The surface covered by this nanobody on its target, a DUF4440 domain-containing protein from Alphaproteobacteria, combines charged and nonpolar helical faces with the edge of a sheet and nearby loops. All structures here are modeled, and every effect on binding is a prediction drawn from them.

Target sequence: MRSTGARDHEELKRLNARINDAENRGDRVFLAAVLAPKFAFQRADPERTVDDAGTFLQKVAPGGERTIRVLKPIQLFNDRALVQCIVTQGGRDYHNLRLFVRRDEEWKLLAWANEPH

Starting nanobody sequence: QVQLQESGGGLVQTGGSLRLSCKASGRTYGILAMAWSRQAPGKQREFVASINKYDGEAYYSGSVKGRFTVSRDNAKETVYLQMNDLKPEDSAVYYCAAVHPTPFSYNTDYMTYWGRGTQVTVSS

Computed backbone of the complex, before any changes:
């Protein structure tokens, strides 16, 4: 059963908030559950380091103080979604671009890039 | 709403092997992933391994990669952890976990369910 556009928007907004909370708590179990196969995270460093899922999960640690603001609009393309969000950590803002794919009625994070805002 | 039952723990010598099992029951439809974590006395619970339901993708912590293998039997709603080349630092209570979305009319929430744990003790 395919969700409506409004339902997808709410699910993606909640999922991004939960990802932020899981990063703060070091909840690797939740984070691993929401990654899509071949997940890639391109960091903002000059070398444009790309972390796969294993590397991303290894770097997750408790004690973060991230807050998140999901930006509108969330762009929906059938079973794909593009989400932009501002994550504030340590008084610094980071602009995040996240590509989600829907599989078996659940959104999974496929790709992520960030940069200082 | 999801019950998890671990089994297979015990005492083993350094270099030995054990296989843990975790059976899920209750509202198992919709489970996204099942995972193993462990906690040694005085330490924080740490992630060990997970396996996604749909695609079978598995993830491992650096400390167990290459020695442990997670697998799943979807028909039995059971996840396994094959632990080889065990070391004293692998001694811990091992917990099974399941991640389950709980959709509602207007909102989706996520729950992580935990088992009661099974003790693994690796002797020198």
């Amino acid at each position: 059963m395919r969700s409506t556009g409004a339902r997808d928007h709410e699910e993606l907004k909640r999922l991004n908030a939960r990802i932020n909370d899981a990063e703060n708590r070091g909840d690797r179990v939740f984070l691993a559950a929401v990654l899509a196969p071949k997940f890639a995270f391109q960091r903002a460093d000059p070398e444009r380091t790309v972390d796969d899922a294993g590397t991303f999960l290894q770097k997750v640690a408790p004690g973060g103080e991230r807050t998140i603001r999901v930006l509108k609009p969330i762009q929906l393309f059938n079973d794909r979604a593009l989400v932009q969000c501002i994550v504030t950590q340590g008084g610094r803002d980071y602009h995040n671009l996240r590509l989600f794919v829907r599989r078996d009625e659940e959104w999974k994070l496929l790709a992520w890039a960030n940069e200082p805002h | 709403q999801v019950q998890l039952q671990e089994s297979g723990g015990g005492l083993v010598q350094t270099g030995g092997s054990l296989r843990l099992s975790c059976k899920a029951s209750g509202r198992t439809y919709g489970i996204l992933a099942m995972a193993w974590s462990r906690q040694a006395p005085g330490k924080q619970r740490e992630f060990v391994a997970s396996i996604n339901k749909y695609d079978g993708e598995a993830y491992y912590s650096g400390s167990v990669k290459g020695r442990f293998t997670v697998s799943r039997d979807n028909a039995k709603e059971t996840v396994y952890l094959q632990m080889n080349d065990l070391k004293p630092e692998d001694s811990a209570v091992y917990y099974c976990a399941a991640v389950h979305p709980t959709p509602f009319s207007y909102n989706t929430d996520y729950m992580t369910y935990w088992g009661r744990g099974t003790q693994v003790t690796v002797s020198s």

Numbering is sequential along each chain and follows no antibody scheme. Initially, the binder's CDR1, framework residue F47 and CDR3 residue V99 cover the helix bearing target V29, F30 and A33. The rest of CDR3 reaches target R14, L15, R18 and E106, while CDR2 extends toward target P37, L57 and D104. Each variant is compared with the parent, the best design so far.

N107→L in the binder's CDR3 is predicted to strengthen binding. The asparagine only grazes target R14, whereas leucine lies against target E10, E11 and R14, probably using the nonpolar stems of these charged side chains. Binder T108 gains a backbone hydrogen bond to target E11, although binder Y110 stops packing against target R18. This variant becomes the parent.

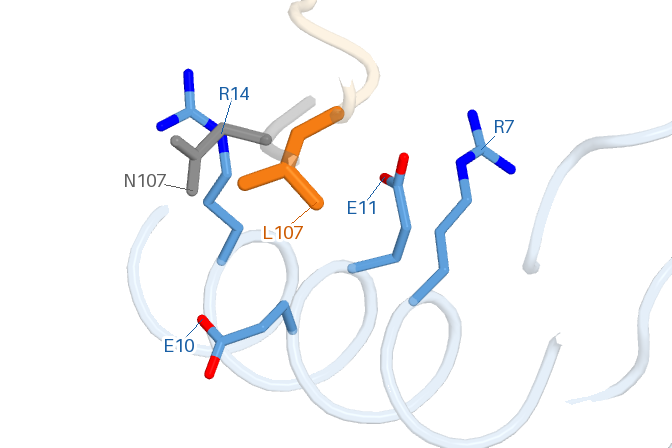
N107→L beside target R7, E10, E11 and R14, with the old side chain in gray, the new in orange and target residues in blue. Throughout, dashed lines are the polar contacts of just the one model drawn; the discussion ignores those that don't recur across predictions.

Predicted binding after Y110→T is sharply reduced. This CDR3 tyrosine rests on target F30 and hydrogen-bonds to target E106 and, through the backbone, R18. The variant yields no reliable complex, perhaps because threonine is too short to span that site.

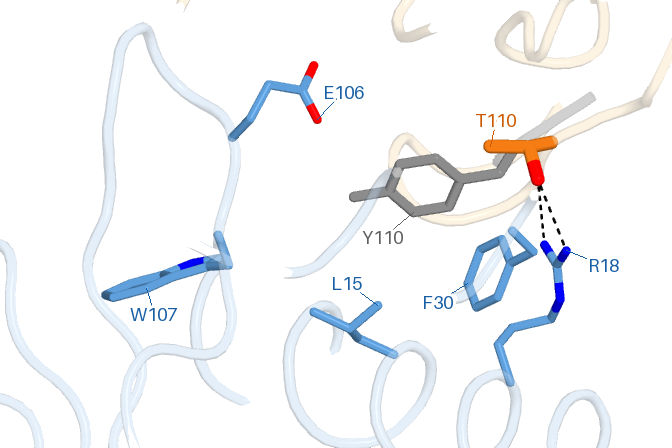
Y110→T amid target L15, R18, F30, E106 and W107.

With D55→N in CDR2, the binder is expected to bind less well. Aspartate sits against target P37, and the similarly sized amide keeps only a marginal contact, which may account for the decline.

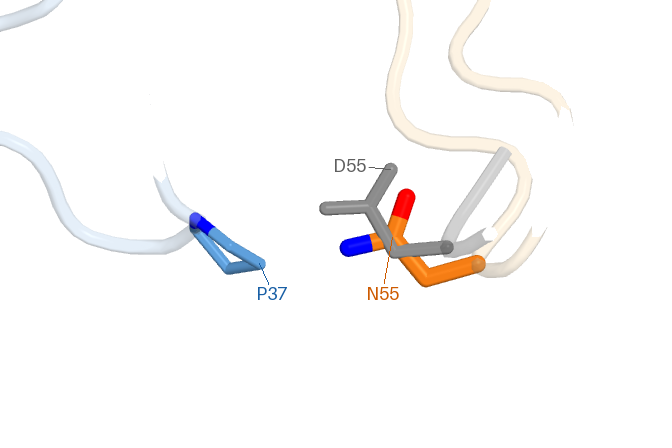
D55→N next to target P37.

Y54→S/T112→L, spanning CDR2 and CDR3, strongly disfavors modeled binding. In the parent, Y54 leans on target D104 and T112 just brushes target V29. One edit removes a ring and the other adds bulk, but without a credible model of the complex neither can be singled out.

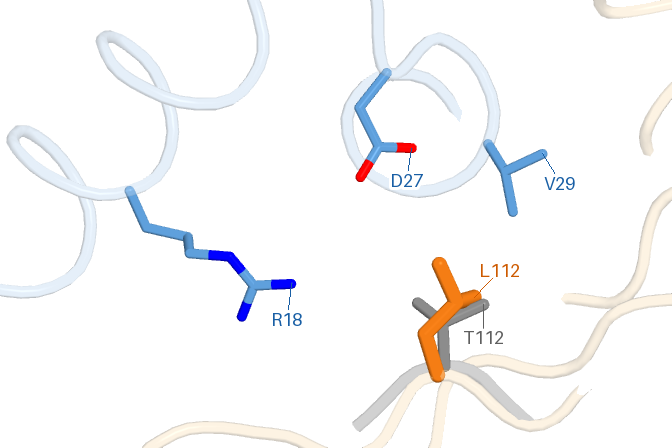
T112→L near target R18, D27 and V29, overlaid on the parent's pose.

Y54→F/Y110→W is predicted to weaken binding greatly, leaving the binder's placement uncertain. Both positions stay aromatic, yet each loses its hydroxyl, and tryptophan must fit a larger ring between target F30 and E106. Disturbing the Y110 site is a plausible cause, though the edits are not separated.

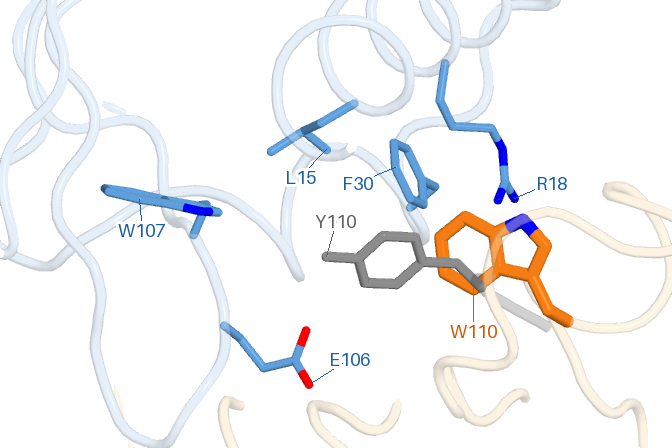
Y110→W overlaid on the parent's pose, with target L15, R18, F30, E106 and W107.

Computed binding after N52→S/D109→N is improved. In CDR2, position 52 trades faint contacts with target A32, A33 and L35 for a faint one with K108. In CDR3, the salt bridge from position 109 to target R14 becomes a hydrogen bond, and binder Y59 also leaves target A32. These contacts do not explain the gain, and both edits pass together into the new parent.

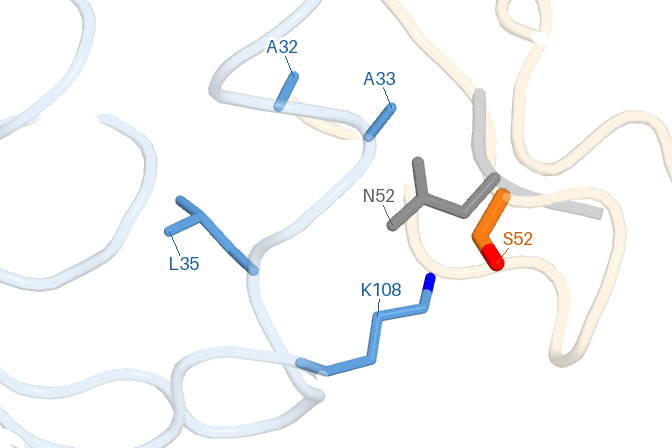
N52→S near target A32, A33, L35 and K108.

With E57→F in CDR2, the binder is expected to bind about as well as before. Phenylalanine lies against target P37 as glutamate does, and binder Y59 recovers its contact with target A32. Charge seems dispensable here, but the ring brings no clear benefit and is not retained.

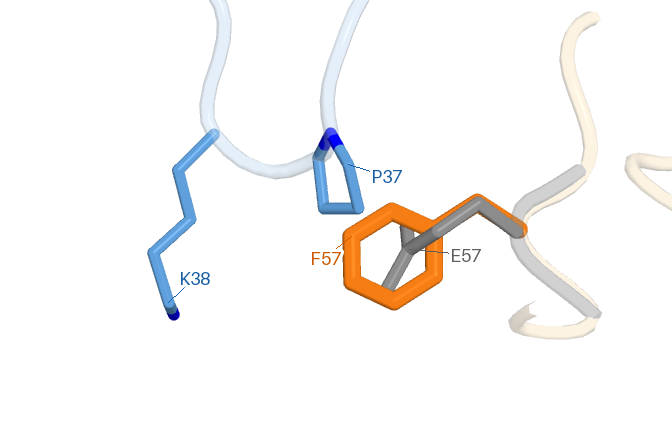
E57→F alongside target P37 and K38.

E57→D at the same CDR2 position disfavors predicted binding. Aspartate still meets target P37, and binder D55 now packs there too. A shorter side chain may suit the site less than glutamate or phenylalanine, but no lost contact accounts for the result.

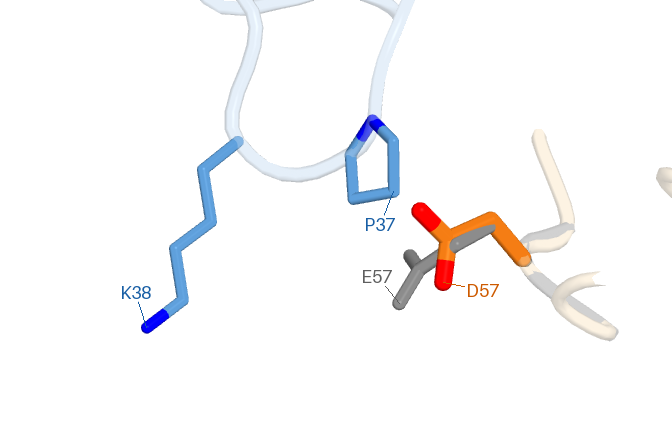
E57→D alongside target P37 and K38.

V99→I in the binder is predicted to weaken binding severely. This CDR3 valine nestles against target V29, F30 and A33. Isoleucine is only a methylene larger, yet no dependable complex emerges, suggesting a snug site with little spare room.

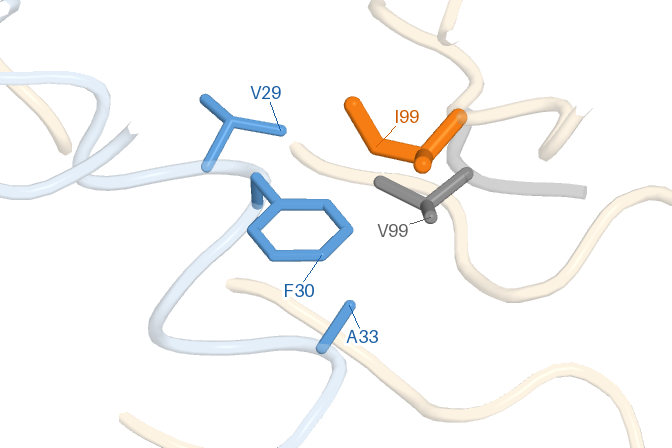
V99→I facing target V29, F30 and A33.

Modeled binding after Y59→R/L107→P is greatly reduced, with no settled arrangement of the two proteins. CDR2 loses the ring that covers target A53 and L57, and CDR3 loses the leucine lying along target E10, E11 and R14. Either a charge on a nonpolar patch or a proline constraining the loop could be responsible.

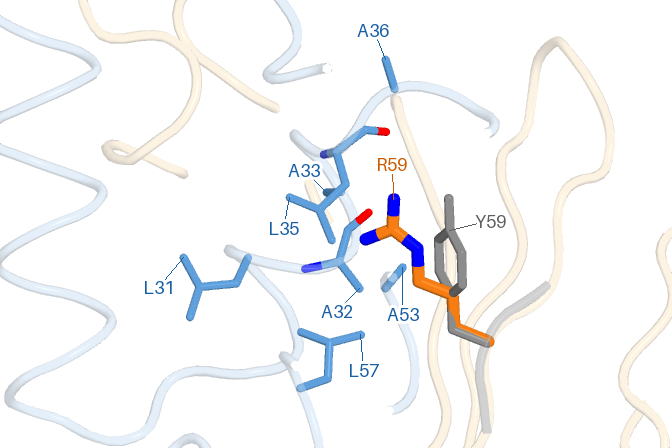
Y59→R overlaid on the parent's pose, near target A32, L35, A53 and L57.

With Y59→F alone, the binder is expected to bind less well. The ring keeps target A53 but shifts from L57 to L35, leaving L57 to binder F47. Binder K65 gains a salt bridge to target D52 and binder Y110 a backbone hydrogen bond to target R18, while binder N109 loses its bond to target R14. The tyrosine hydroxyl may help hold the more favorable arrangement.

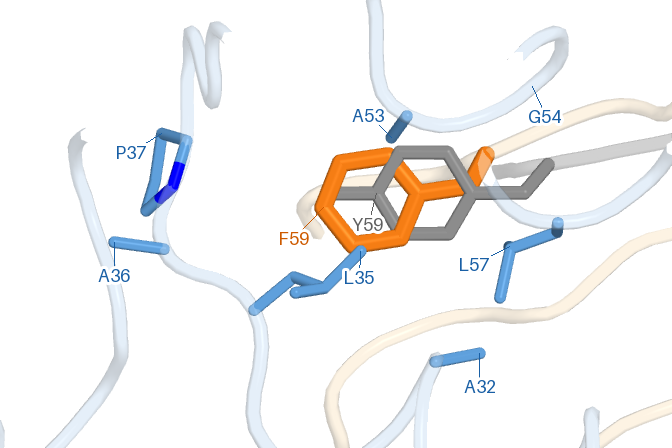
Y59→F among target A32, L35, P37, A53 and L57.

Y110→K within CDR3 strongly disfavors computed binding, and the binder finds no convincing position. In the current parent the tyrosine covers target L15 and F30. Lysine has length but no flat ring, and would bring a charge to this nonpolar surface, so it probably fills the site poorly.

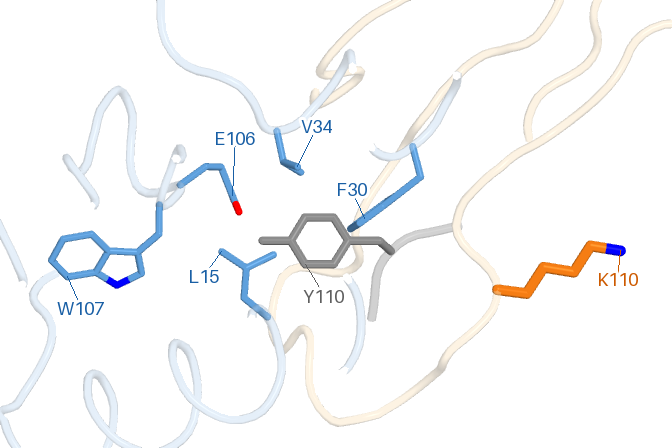
Y110→K overlaid on the parent's pose, with target L15, F30, V34, E106 and W107.

S52→E in the binder is predicted to weaken binding greatly. Serine only skims target K108, and although glutamate could in principle pair with that lysine, no trustworthy complex results. A longer, charged side chain may be hard to accommodate beside target A32, A33 and L35.

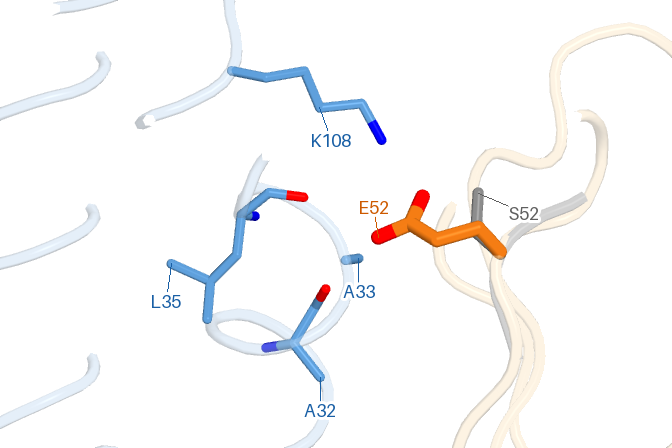
S52→E overlaid on the parent's pose, near target A32, A33, L35 and K108.

Predicted binding after A97→V/Y106→V falls steeply, and the modeled placement becomes unreliable. Binder A97 lightly touches target V29, while Y106 makes a backbone hydrogen bond to target R7. Valine could in principle preserve that bond, so crowding at 97 or a reshaped CDR3 may be involved, but the cause is unresolved.

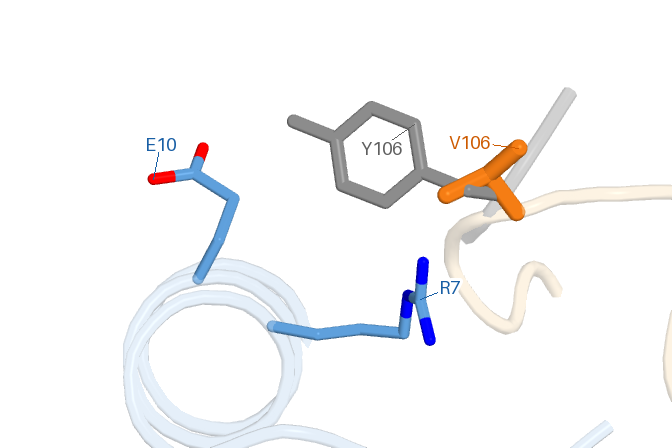
Y106→V beside target R7 and E10.

With D55→Q, the binder is expected to bind much as the parent does. Aspartate here makes only glancing contact with target P37 and R103, whereas glutamine settles against P37, and binder Y59 regains target A32. Position 55 thus seems not to require a charge, and glutamine's reach may supply what asparagine lacked in an earlier parent. The edit is not kept.

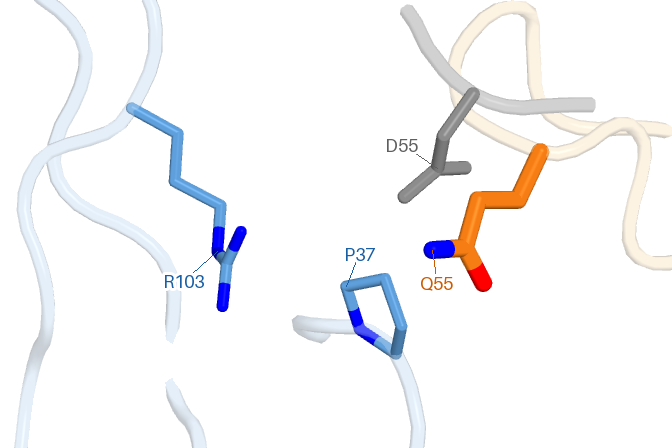
D55→Q near target P37 and R103.

Y54→D within CDR2 favors modeled binding. Where tyrosine rests on target D104, aspartate packs against target R103 and forms salt bridges with R103 and K108. These attractions apparently outweigh the like charge of nearby D104. Binder D55 also takes over from E57 against target P37, and this variant becomes the parent.

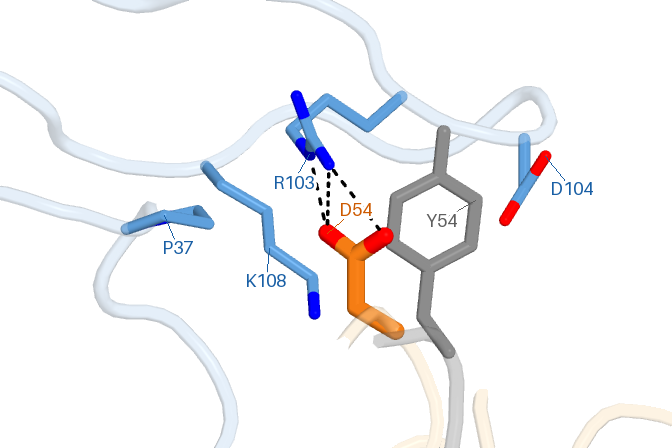
Y54→D among target P37, R103, D104 and K108.

V99→T/T108→V in CDR3 is predicted to weaken binding severely, with no well-defined complex. Both edits roughly preserve shape while reversing polarity. Position 99 brings a hydroxyl to target V29, F30 and A33, and position 108, whose backbone bonds to target E11 and R14, loses the hydroxyl that also engages E11. Either mismatch could suffice.

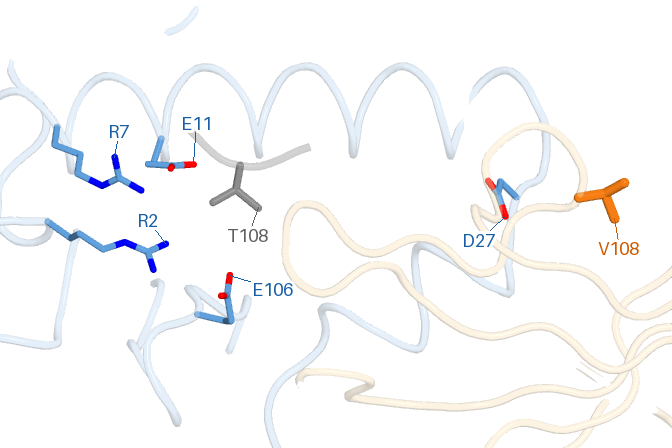
T108→V overlaid on the parent's pose, with target R2, R7, E11, D27 and E106.

Computed binding after A35→L/L107→R is far poorer, and the binder's position is again in doubt. Leucine may crowd target V29, which the small CDR1 alanine already touches. Arginine at 107 could pair with target E10 or E11 but would also approach R14, and the two effects cannot be disentangled.

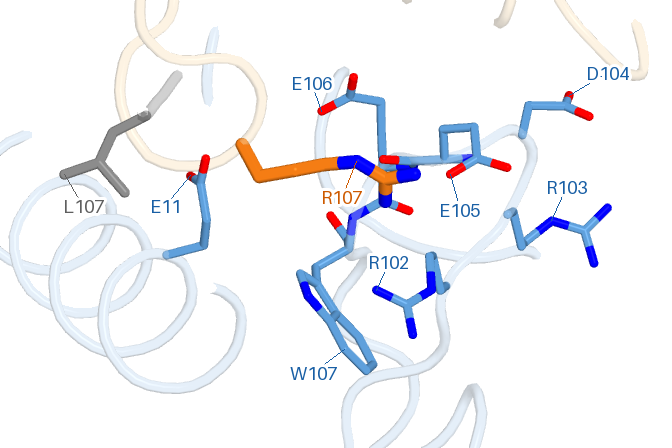
L107→R overlaid on the parent's pose, with target E11 and R102 through W107.

The best design overall carries N52→S/Y54→D/L107 in place of N107/D109→N. Its predicted binding is far better than that of the starting nanobody, and its interface is modeled with confidence.

Final nanobody sequence: QVQLQESGGGLVQTGGSLRLSCKASGRTYGILAMAWSRQAPGKQREFVASISKDDGEAYYSGSVKGRFTVSRDNAKETVYLQMNDLKPEDSAVYYCAAVHPTPFSYLTNYMTYWGRGTQVTVSS

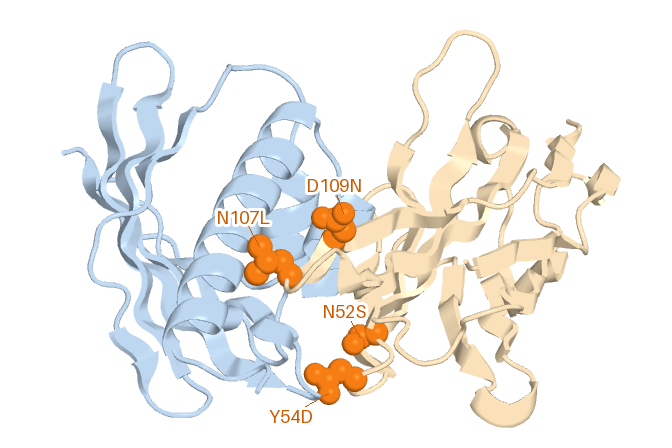
The final complex, with the target in pale blue, the binder in pale orange and side chains that differ from the start as orange spheres.

The predictions favor a closely fitted nonpolar center bordered by well-placed polar groups. Binder A33, A35, F47 and V99 cover the helix from target R28 to A33, and binder L32 and P101 rest on target E106. Valine is preferred to isoleucine at 99, and tyrosine at 110 suits target L15, F30 and E106. Along target E10, E11 and R14, the favored arrangement is leucine at 107 beside the hydrogen-bonding T108 and N109. In CDR2, it is aspartate at 54 facing target R103 and K108, with tyrosine at 59 over target A53 and L57. Serine at 52 and asparagine at 109 are supported only as a pair.

Positions 55 and 57, near target P37, tolerate glutamine and phenylalanine respectively, though the models disfavor asparagine at 55 and aspartate at 57. They weigh most heavily against extra bulk at 99, glutamate at 52, and threonine or lysine in place of Y110.